A site made of loops poses a chemical problem: backbone groups, nonpolar side chains and charges lie side by side, and a binder must compensate for the water it displaces from each. Here the loops belong to a pentapeptide repeat-containing protein from Cylindrospermopsis raciborskii, and the binder is a 119-residue nanobody. Every structure and binding outcome in this ranked series is computed rather than measured.

Target sequence: MLRNADLRLANLDDADLEGADLEGADLEGAHLWHARLRCADLKGANLVDADLEGADLTGANITGANITGANITCDRKF

Starting nanobody: QVQLQESGGGLVQAGGSLRLSCAASERISGTLGNGWYRQAPGKEREFVATINYNGSIKYADSVKGRFTISRDNAKNTVYLQMNSLKPEDTAVYYCAALIVEEGIVYEYWGQGTQVTVSS

A model of the two together, with the target as the first chain:
Amino acid sequence: MLRNADLRLANLDDADLEGADLEGADLEGAHLWHARLRCADLKGANLVDADLEGADLTGANITGANITGANITCDRKF
Amino acid sequence: QVQLQESGGGLVQAGGSLRLSCAASERISGTLGNGWYRQAPGKEREFVATINYNGSIKYADSVKGRFTISRDNAKNTVYLQMNSLKPEDTAVYYCAALIVEEGIVYEYWGQGTQVTVSS
């Protein structure tokens, strides 16, 4: 459970966060290359400048999340 | 529900060009990114090109310099210009979009359009 966690600048590349509770988490500047975030709860999360290149966000809830400057791409592996 | 429709596929001789279009069925206010993928007979679906919400573009190494992705937001349409086509480019081409609806991220796919490059 990572609700309201301080994960600023964390290296979460390739992390398995499927279904994770990240509501209100601070992920500013975090590295999330190829992270598995399917169905993760990111409500109100701070994703400012987070690097989500290749991450799988399918089904994730980003209601109220701040994605300003986040690098989000569609190039994930299938 | 959003639907994506590819068009512009067909039969072309090697060295030729085609332009694929991917039109969304309705205006989409929350697009995180758009992409093109392809699947040749007997092979896994592979990445071709993407364009994200801030305009950053990425290409597969096999198509760099020959293919160009672009987006016309006013028309809700994404394009793939394919030049210098080779028989190896023969595949069904799919478009995809990552879209936010009511805070939830969804992945939508088109039905695909056949591209056949003859020698």

Numbering is sequential along each chain, not by an antibody scheme. Residues are the nanobody's unless marked as the target's. Each mutant is made from, and compared with, the best design so far, called the incumbent.

## Mutant 1: positions 100 and 107

Predicted binding after changing valine 100 to asparagine and glutamate 107 to serine, both in CDR3, is about the same. Asn100 still rests on target Ile62, while Ser107 gives up a salt bridge to target Arg76 and packing on target Phe78. Framework Tyr37 now meets that arginine, perhaps compensating. Neither substitution is kept.

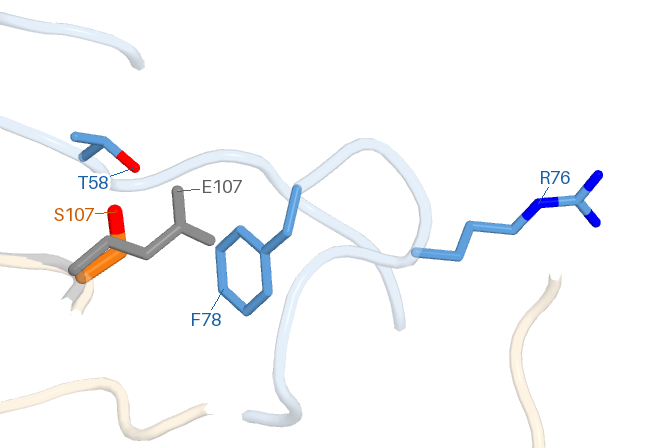
Glutamate 107 (old side chain, gray) to serine (new, orange), with target Thr58, Arg76 and Phe78 in blue. Only one of the repeated predictions is pictured each time, with dashes for its possible hydrogen bonds; the description keeps to bonds found in a majority of the models.

## Mutant 2: position 54

Asparagine 54 to leucine, in CDR2, is predicted to be strongly affinity-enhancing. Asn54 only grazes target Ala70, whereas Leu54 packs against target Gly69, and Tyr37 and Thr50 gain hydrogen bonds to the target backbone. Glycine leaves its backbone accessible, and leucine probably covers it at less cost in desolvation than an amide would. This mutant becomes the incumbent.

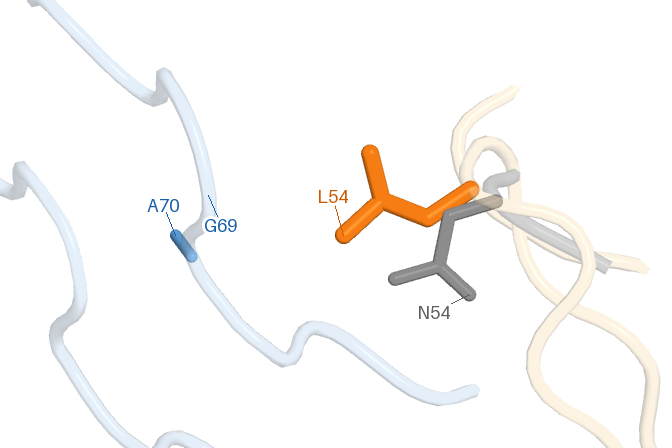
Asparagine 54 to leucine, with target Gly69 and Ala70.

## Mutant 3: positions 54 and 106

It would seem that changing leucine 54 to asparagine and tyrosine 106 to glutamate leaves predicted affinity far lower. The contact with target Gly69 disappears, while CDR3 position 106 has no lasting contact in either form. Reversing the previous substitution could alone account for the loss.

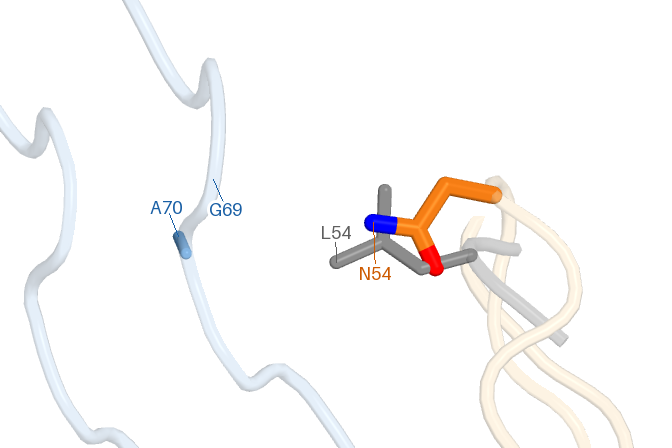
Leucine 54 to asparagine, with target Gly69 and Ala70.

## Mutant 4: position 104

The isoleucine 104 to threonine variant is predicted to bind less strongly than the incumbent. In CDR3, Ile104 spans target Gly59 and Asn61, but threonine reaches only the glycine. Both side chains are beta-branched, so reduced nonpolar surface is the likely cause.

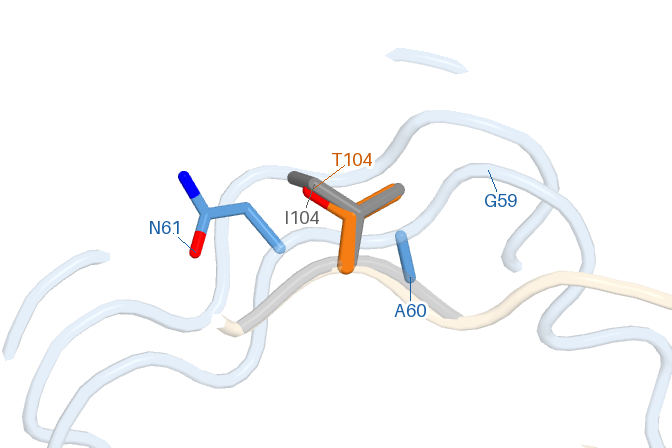
Isoleucine 104 to threonine, with target Gly59, Ala60 and Asn61.

## Mutant 5: positions 54 and 99

Changing leucine 54 to asparagine and isoleucine 99 to valine seems to hurt modelled binding greatly. Position 99, in CDR3, makes no persistent contact before or after. Packing on target Gly69 is lost again, along with hydrogen bonds from Thr50 and Asn52, suggesting that CDR2 sits less securely.

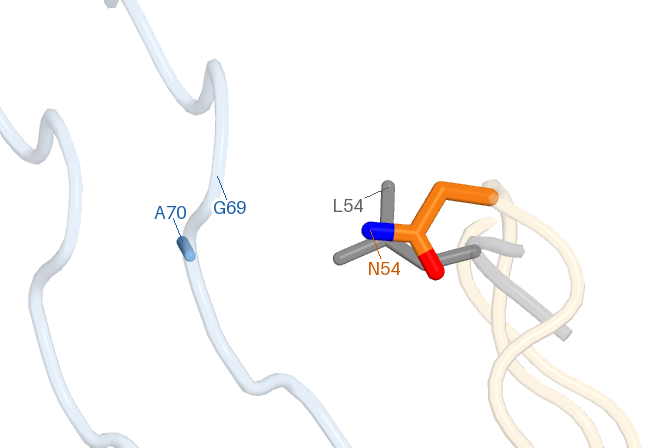
Leucine 54 to asparagine, beside target Gly69 and Ala70.

## Mutant 6: positions 54 and 104

Computed binding after changing leucine 54 to glutamine and isoleucine 104 to tyrosine is weaker. Gln54 merely brushes target Gly69 and Ala70. Tyr104 gains a hydrogen bond to target Asn61 but leaves target Gly59. The new bond apparently cannot repay the lost packing, though the two effects are not separated.

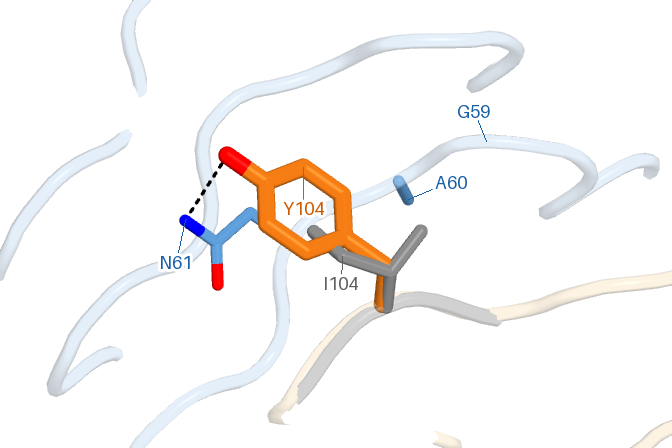
Isoleucine 104 to tyrosine, with target Gly59, Ala60 and Asn61.

## Mutant 7: position 33

Glycine 33 to leucine, in CDR1, is classed by prediction as strongly affinity-reducing. Glycine scarcely reaches target Cys74, while leucine presses on target Thr73 and Cys74. However, Tyr37 loses its hydrogen bonds to the backbone of target Asp75 and Arg76. The added bulk may push this segment away from the framework.

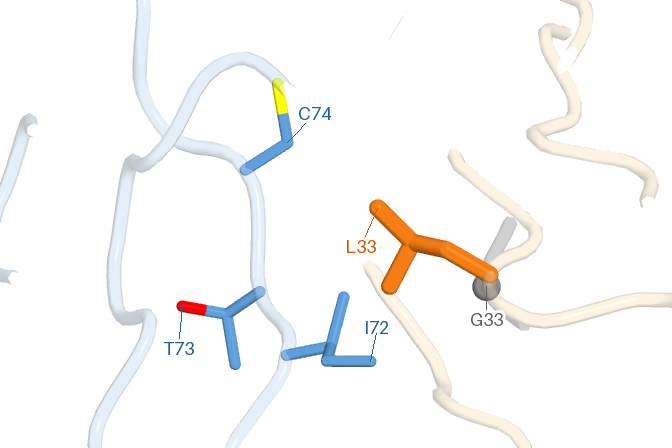
Glycine 33 to leucine, with target Ile72, Thr73 and Cys74.

## Mutant 8: positions 96 and 105

It would seem that changing alanine 96 to valine and valine 105 to asparagine, both in CDR3, leaves expected affinity much lower. In the incumbent, Ala96 skims target Cys74, and Val105 lies against target Leu57 and Ile62 while pairing its backbone with target Gly59 and Ala60. The mutant cannot be placed reliably on the target, so its contacts are unknown and either substitution could be responsible.

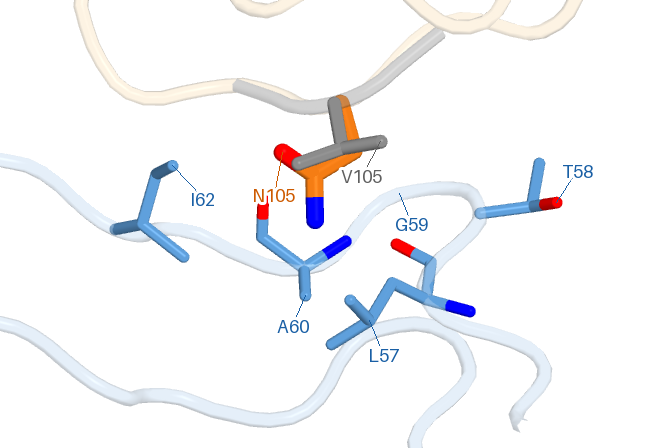
Valine 105 to asparagine, laid onto the incumbent's pose, with target Leu57, Gly59, Ala60 and Ile62.

## Mutant 9: positions 97 and 102

The variant combining alanine 97 to tyrosine and glutamate 102 to arginine is expected to bind less strongly than the incumbent. These CDR3 positions are marginal to the interface: 97 loses a faint contact with target Cys74, and 102 keeps one with target Thr63. Thr50 and Asn52 each lose a hydrogen bond, but the local contacts do not explain why.

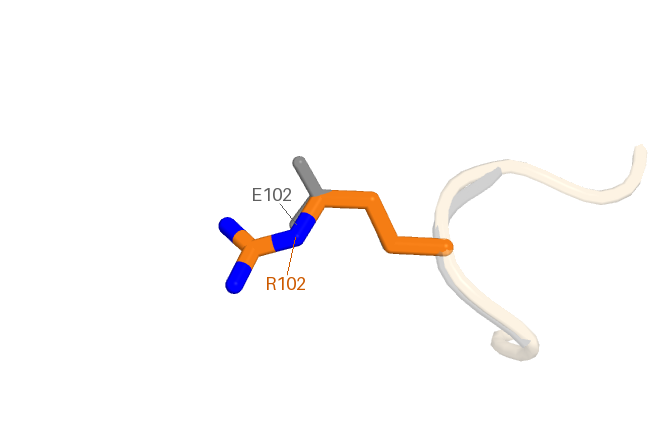
Glutamate 102 to arginine, with no target residue close enough to draw.

## Mutant 10: positions 98 and 105

Changing leucine 98 to isoleucine and valine 105 to phenylalanine seems to hurt predicted binding. Ile98, in CDR3, keeps target Cys74 and adds target Ile72 and Thr73. Phe105 retains the backbone pairing but trades packing on target Ile62 for target Ala60 and Ile72. Tyr53 loses packing and Tyr37 a hydrogen bond, so the new shapes may disturb the fit elsewhere.

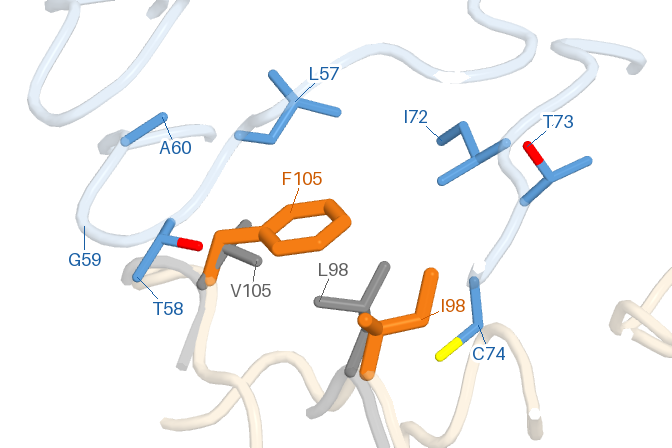
Leucine 98 to isoleucine and valine 105 to phenylalanine, with target Leu57, Ala60, Ile72, Thr73 and Cys74.

## Mutant 11: positions 53 and 104

Modelled binding after changing tyrosine 53 to arginine and isoleucine 104 to glutamate is far weaker. Tyr53, in CDR2, contacts target Ile67 and Ile72 and hydrogen-bonds to the backbone of target Ile67 and Ala70. Arginine keeps only the packing on target Ile67, and Glu104 hardly reaches target Ala60 and Asn61. Both charges probably substitute poorly for nonpolar surface.

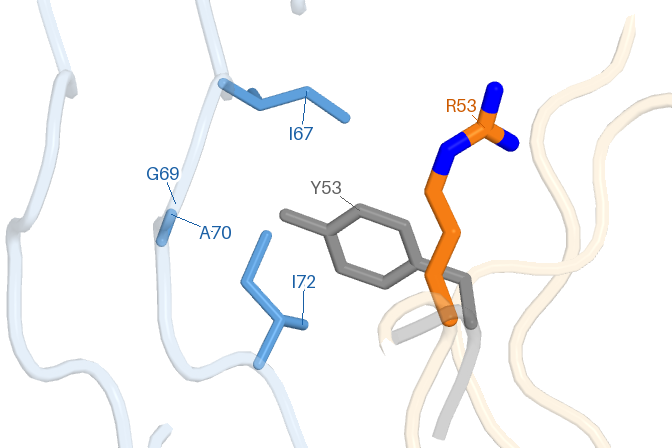
Tyrosine 53 to arginine, with target Ile67, Ala70 and Ile72.

## Mutant 12: position 105

Valine 105 to glutamine is predicted to be strongly affinity-reducing. Valine fits against target Leu57 and Ile62, whereas glutamine yields no dependable bound structure. This single substitution suggests that the nonpolar patch disfavors an amide, which could also explain mutant 8.

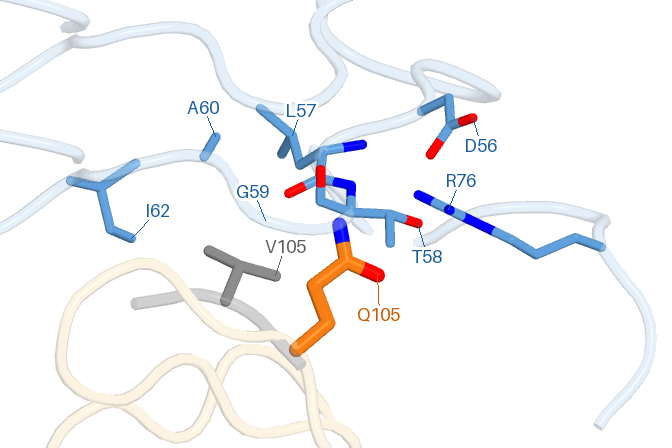
Valine 105 to glutamine, with target Leu57, Gly59, Ala60 and Ile62.

## Mutant 13: positions 28 and 53

It would seem that changing isoleucine 28 to threonine and tyrosine 53 to phenylalanine leaves computed affinity about where it was. Position 28, in CDR1, has no stable contact either way. Phe53 loses the hydroxyl's hydrogen bonds but still covers target Ile67 and Ile72, suggesting that the ring can suffice. The incumbent stays.

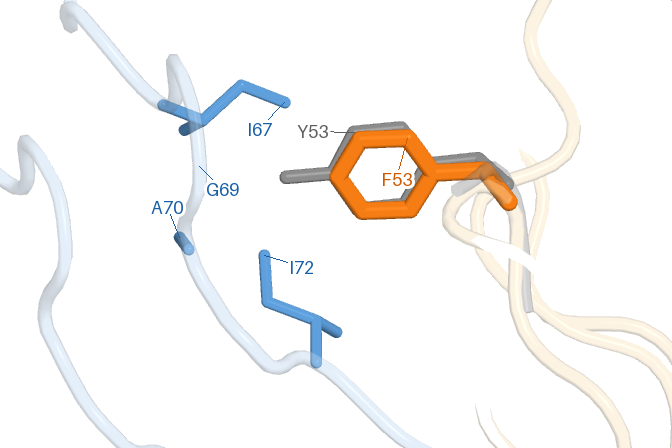
Tyrosine 53 to phenylalanine, with target Ile67, Ala70 and Ile72.

## Mutant 14: positions 54 and 104

The variant combining leucine 54 to asparagine and isoleucine 104 to tyrosine is predicted to bind far less strongly than the incumbent. Packing on target Gly69 and Gly59 is lost, although Tyr104 hydrogen-bonds to target Asn61. Mutant 6 differs only in having Gln54 and suffers less, perhaps because the longer amide still grazes the target.

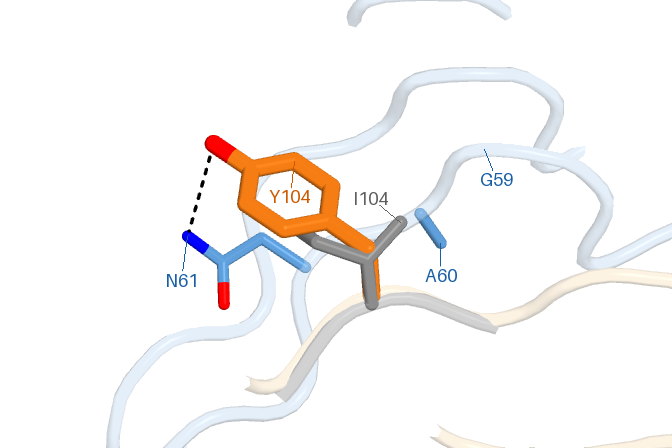
Isoleucine 104 to tyrosine, beside target Gly59, Ala60 and Asn61.

## Mutant 15: position 104

The isoleucine 104 to leucine change seems to do little to predicted binding. Leucine holds target Asn61 but not target Gly59, and Tyr53 loses its packing. Set beside threonine, this suggests that aliphatic bulk matters more than the glycine contact itself. Ile104 is retained.

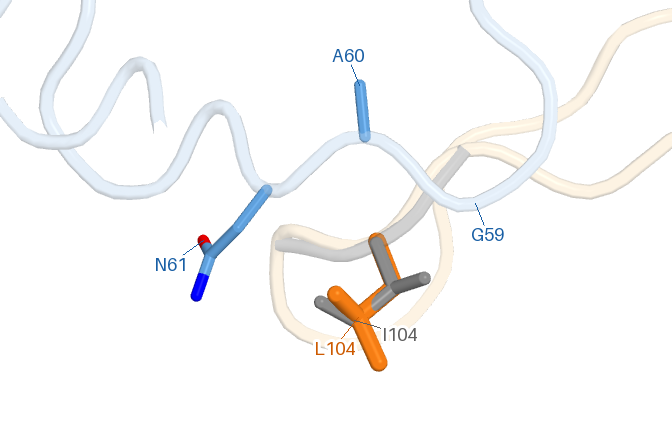
Isoleucine 104 to leucine, with target Gly59, Ala60 and Asn61.

## Mutant 16: positions 28 and 56

Predicted binding after changing isoleucine 28 to asparagine and serine 56 to arginine is stronger. In CDR2, Ser56 just reaches target Asn71, whereas the longer arginine lies against it. Asn52 gains contact with target Thr73, though Tyr53 loses packing and Tyr37 one hydrogen bond. Position 28 still makes no lasting contact, so Arg56 is the likelier contributor, but it is not tested alone. Both substitutions enter the incumbent.

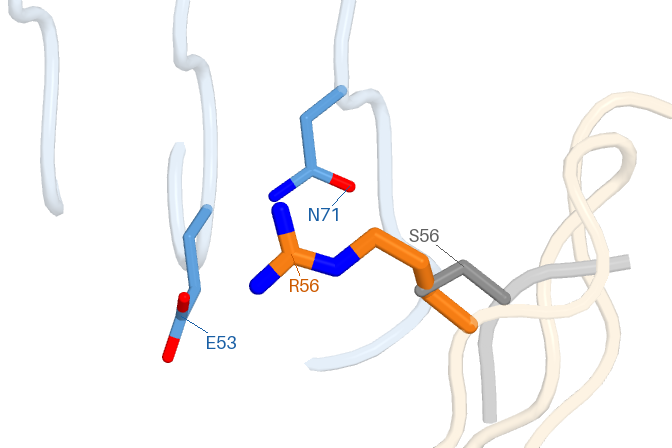
Serine 56 to arginine, with target Glu53 and Asn71.

## Mutant 17: positions 52 and 53

Asparagine 52 to aspartate, together with tyrosine 53 to phenylalanine, is computed to be strongly affinity-reducing. Asp52 keeps a hydrogen bond to the backbone of target Ile72 but loses the one to target Asn71. Phe53 exchanges hydrogen bonds for packing on target Ile67 and Ile72, while Tyr37 and Thr50 no longer pack against target Asp75. Since mutant 13 tolerates Phe53, suspicion falls on the new charge, although the background differs. Neither substitution is kept.

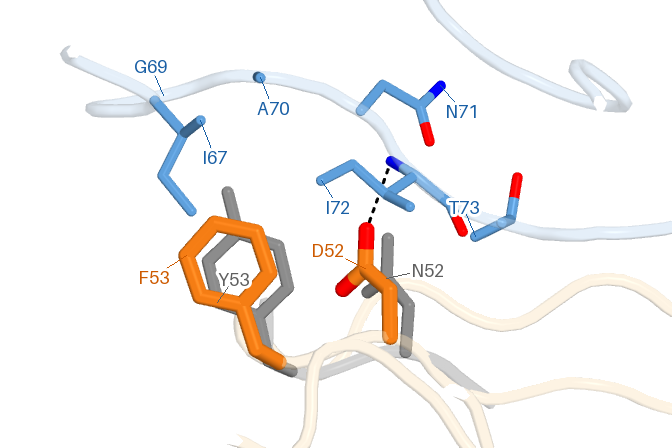
Asparagine 52 to aspartate and tyrosine 53 to phenylalanine, with target Ile67, Asn71, Ile72 and Thr73.

## What the target wants

The best design is mutant 16, which carries isoleucine 28 to asparagine, asparagine 54 to leucine and serine 56 to arginine. Its interface is modelled with confidence, and its predicted binding is far better than that of the starting nanobody.

Final sequence: QVQLQESGGGLVQAGGSLRLSCAASERNSGTLGNGWYRQAPGKEREFVATINYLGRIKYADSVKGRFTISRDNAKNTVYLQMNSLKPEDTAVYYCAALIVEEGIVYEYWGQGTQVTVSS

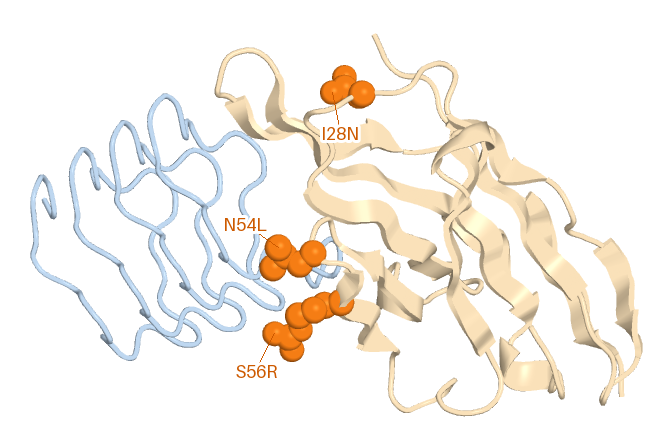
The final complex, with the target pale blue, the nanobody pale orange and side chains that differ from the start as orange spheres.

The predictions favor nonpolar side chains of suitable size, most clearly Leu54 over target Gly69 and Val105 against target Leu57 and Ile62, with isoleucine or leucine at 104. In CDR2 they also appear to favor a neutral amide at 52, an aromatic ring at 53 and arginine at 56.

Around these, Gly103 and Val105 pair backbone to backbone with the target, and Tyr37 and Thr50 hydrogen-bond to its backbone from Cys74 to Arg76. Lys58 forms salt bridges with target Glu53 and Asp75, whose value is untested, while the bridge from Glu107 appears dispensable in the starting design.

The predictions disfavor amides at 54 and 105, threonine at 104 and bulk at 33. Less certainly, because the evidence comes from paired substitutions, they discourage charges at 52, 53 and 104 and aromatic rings at 104 and 105.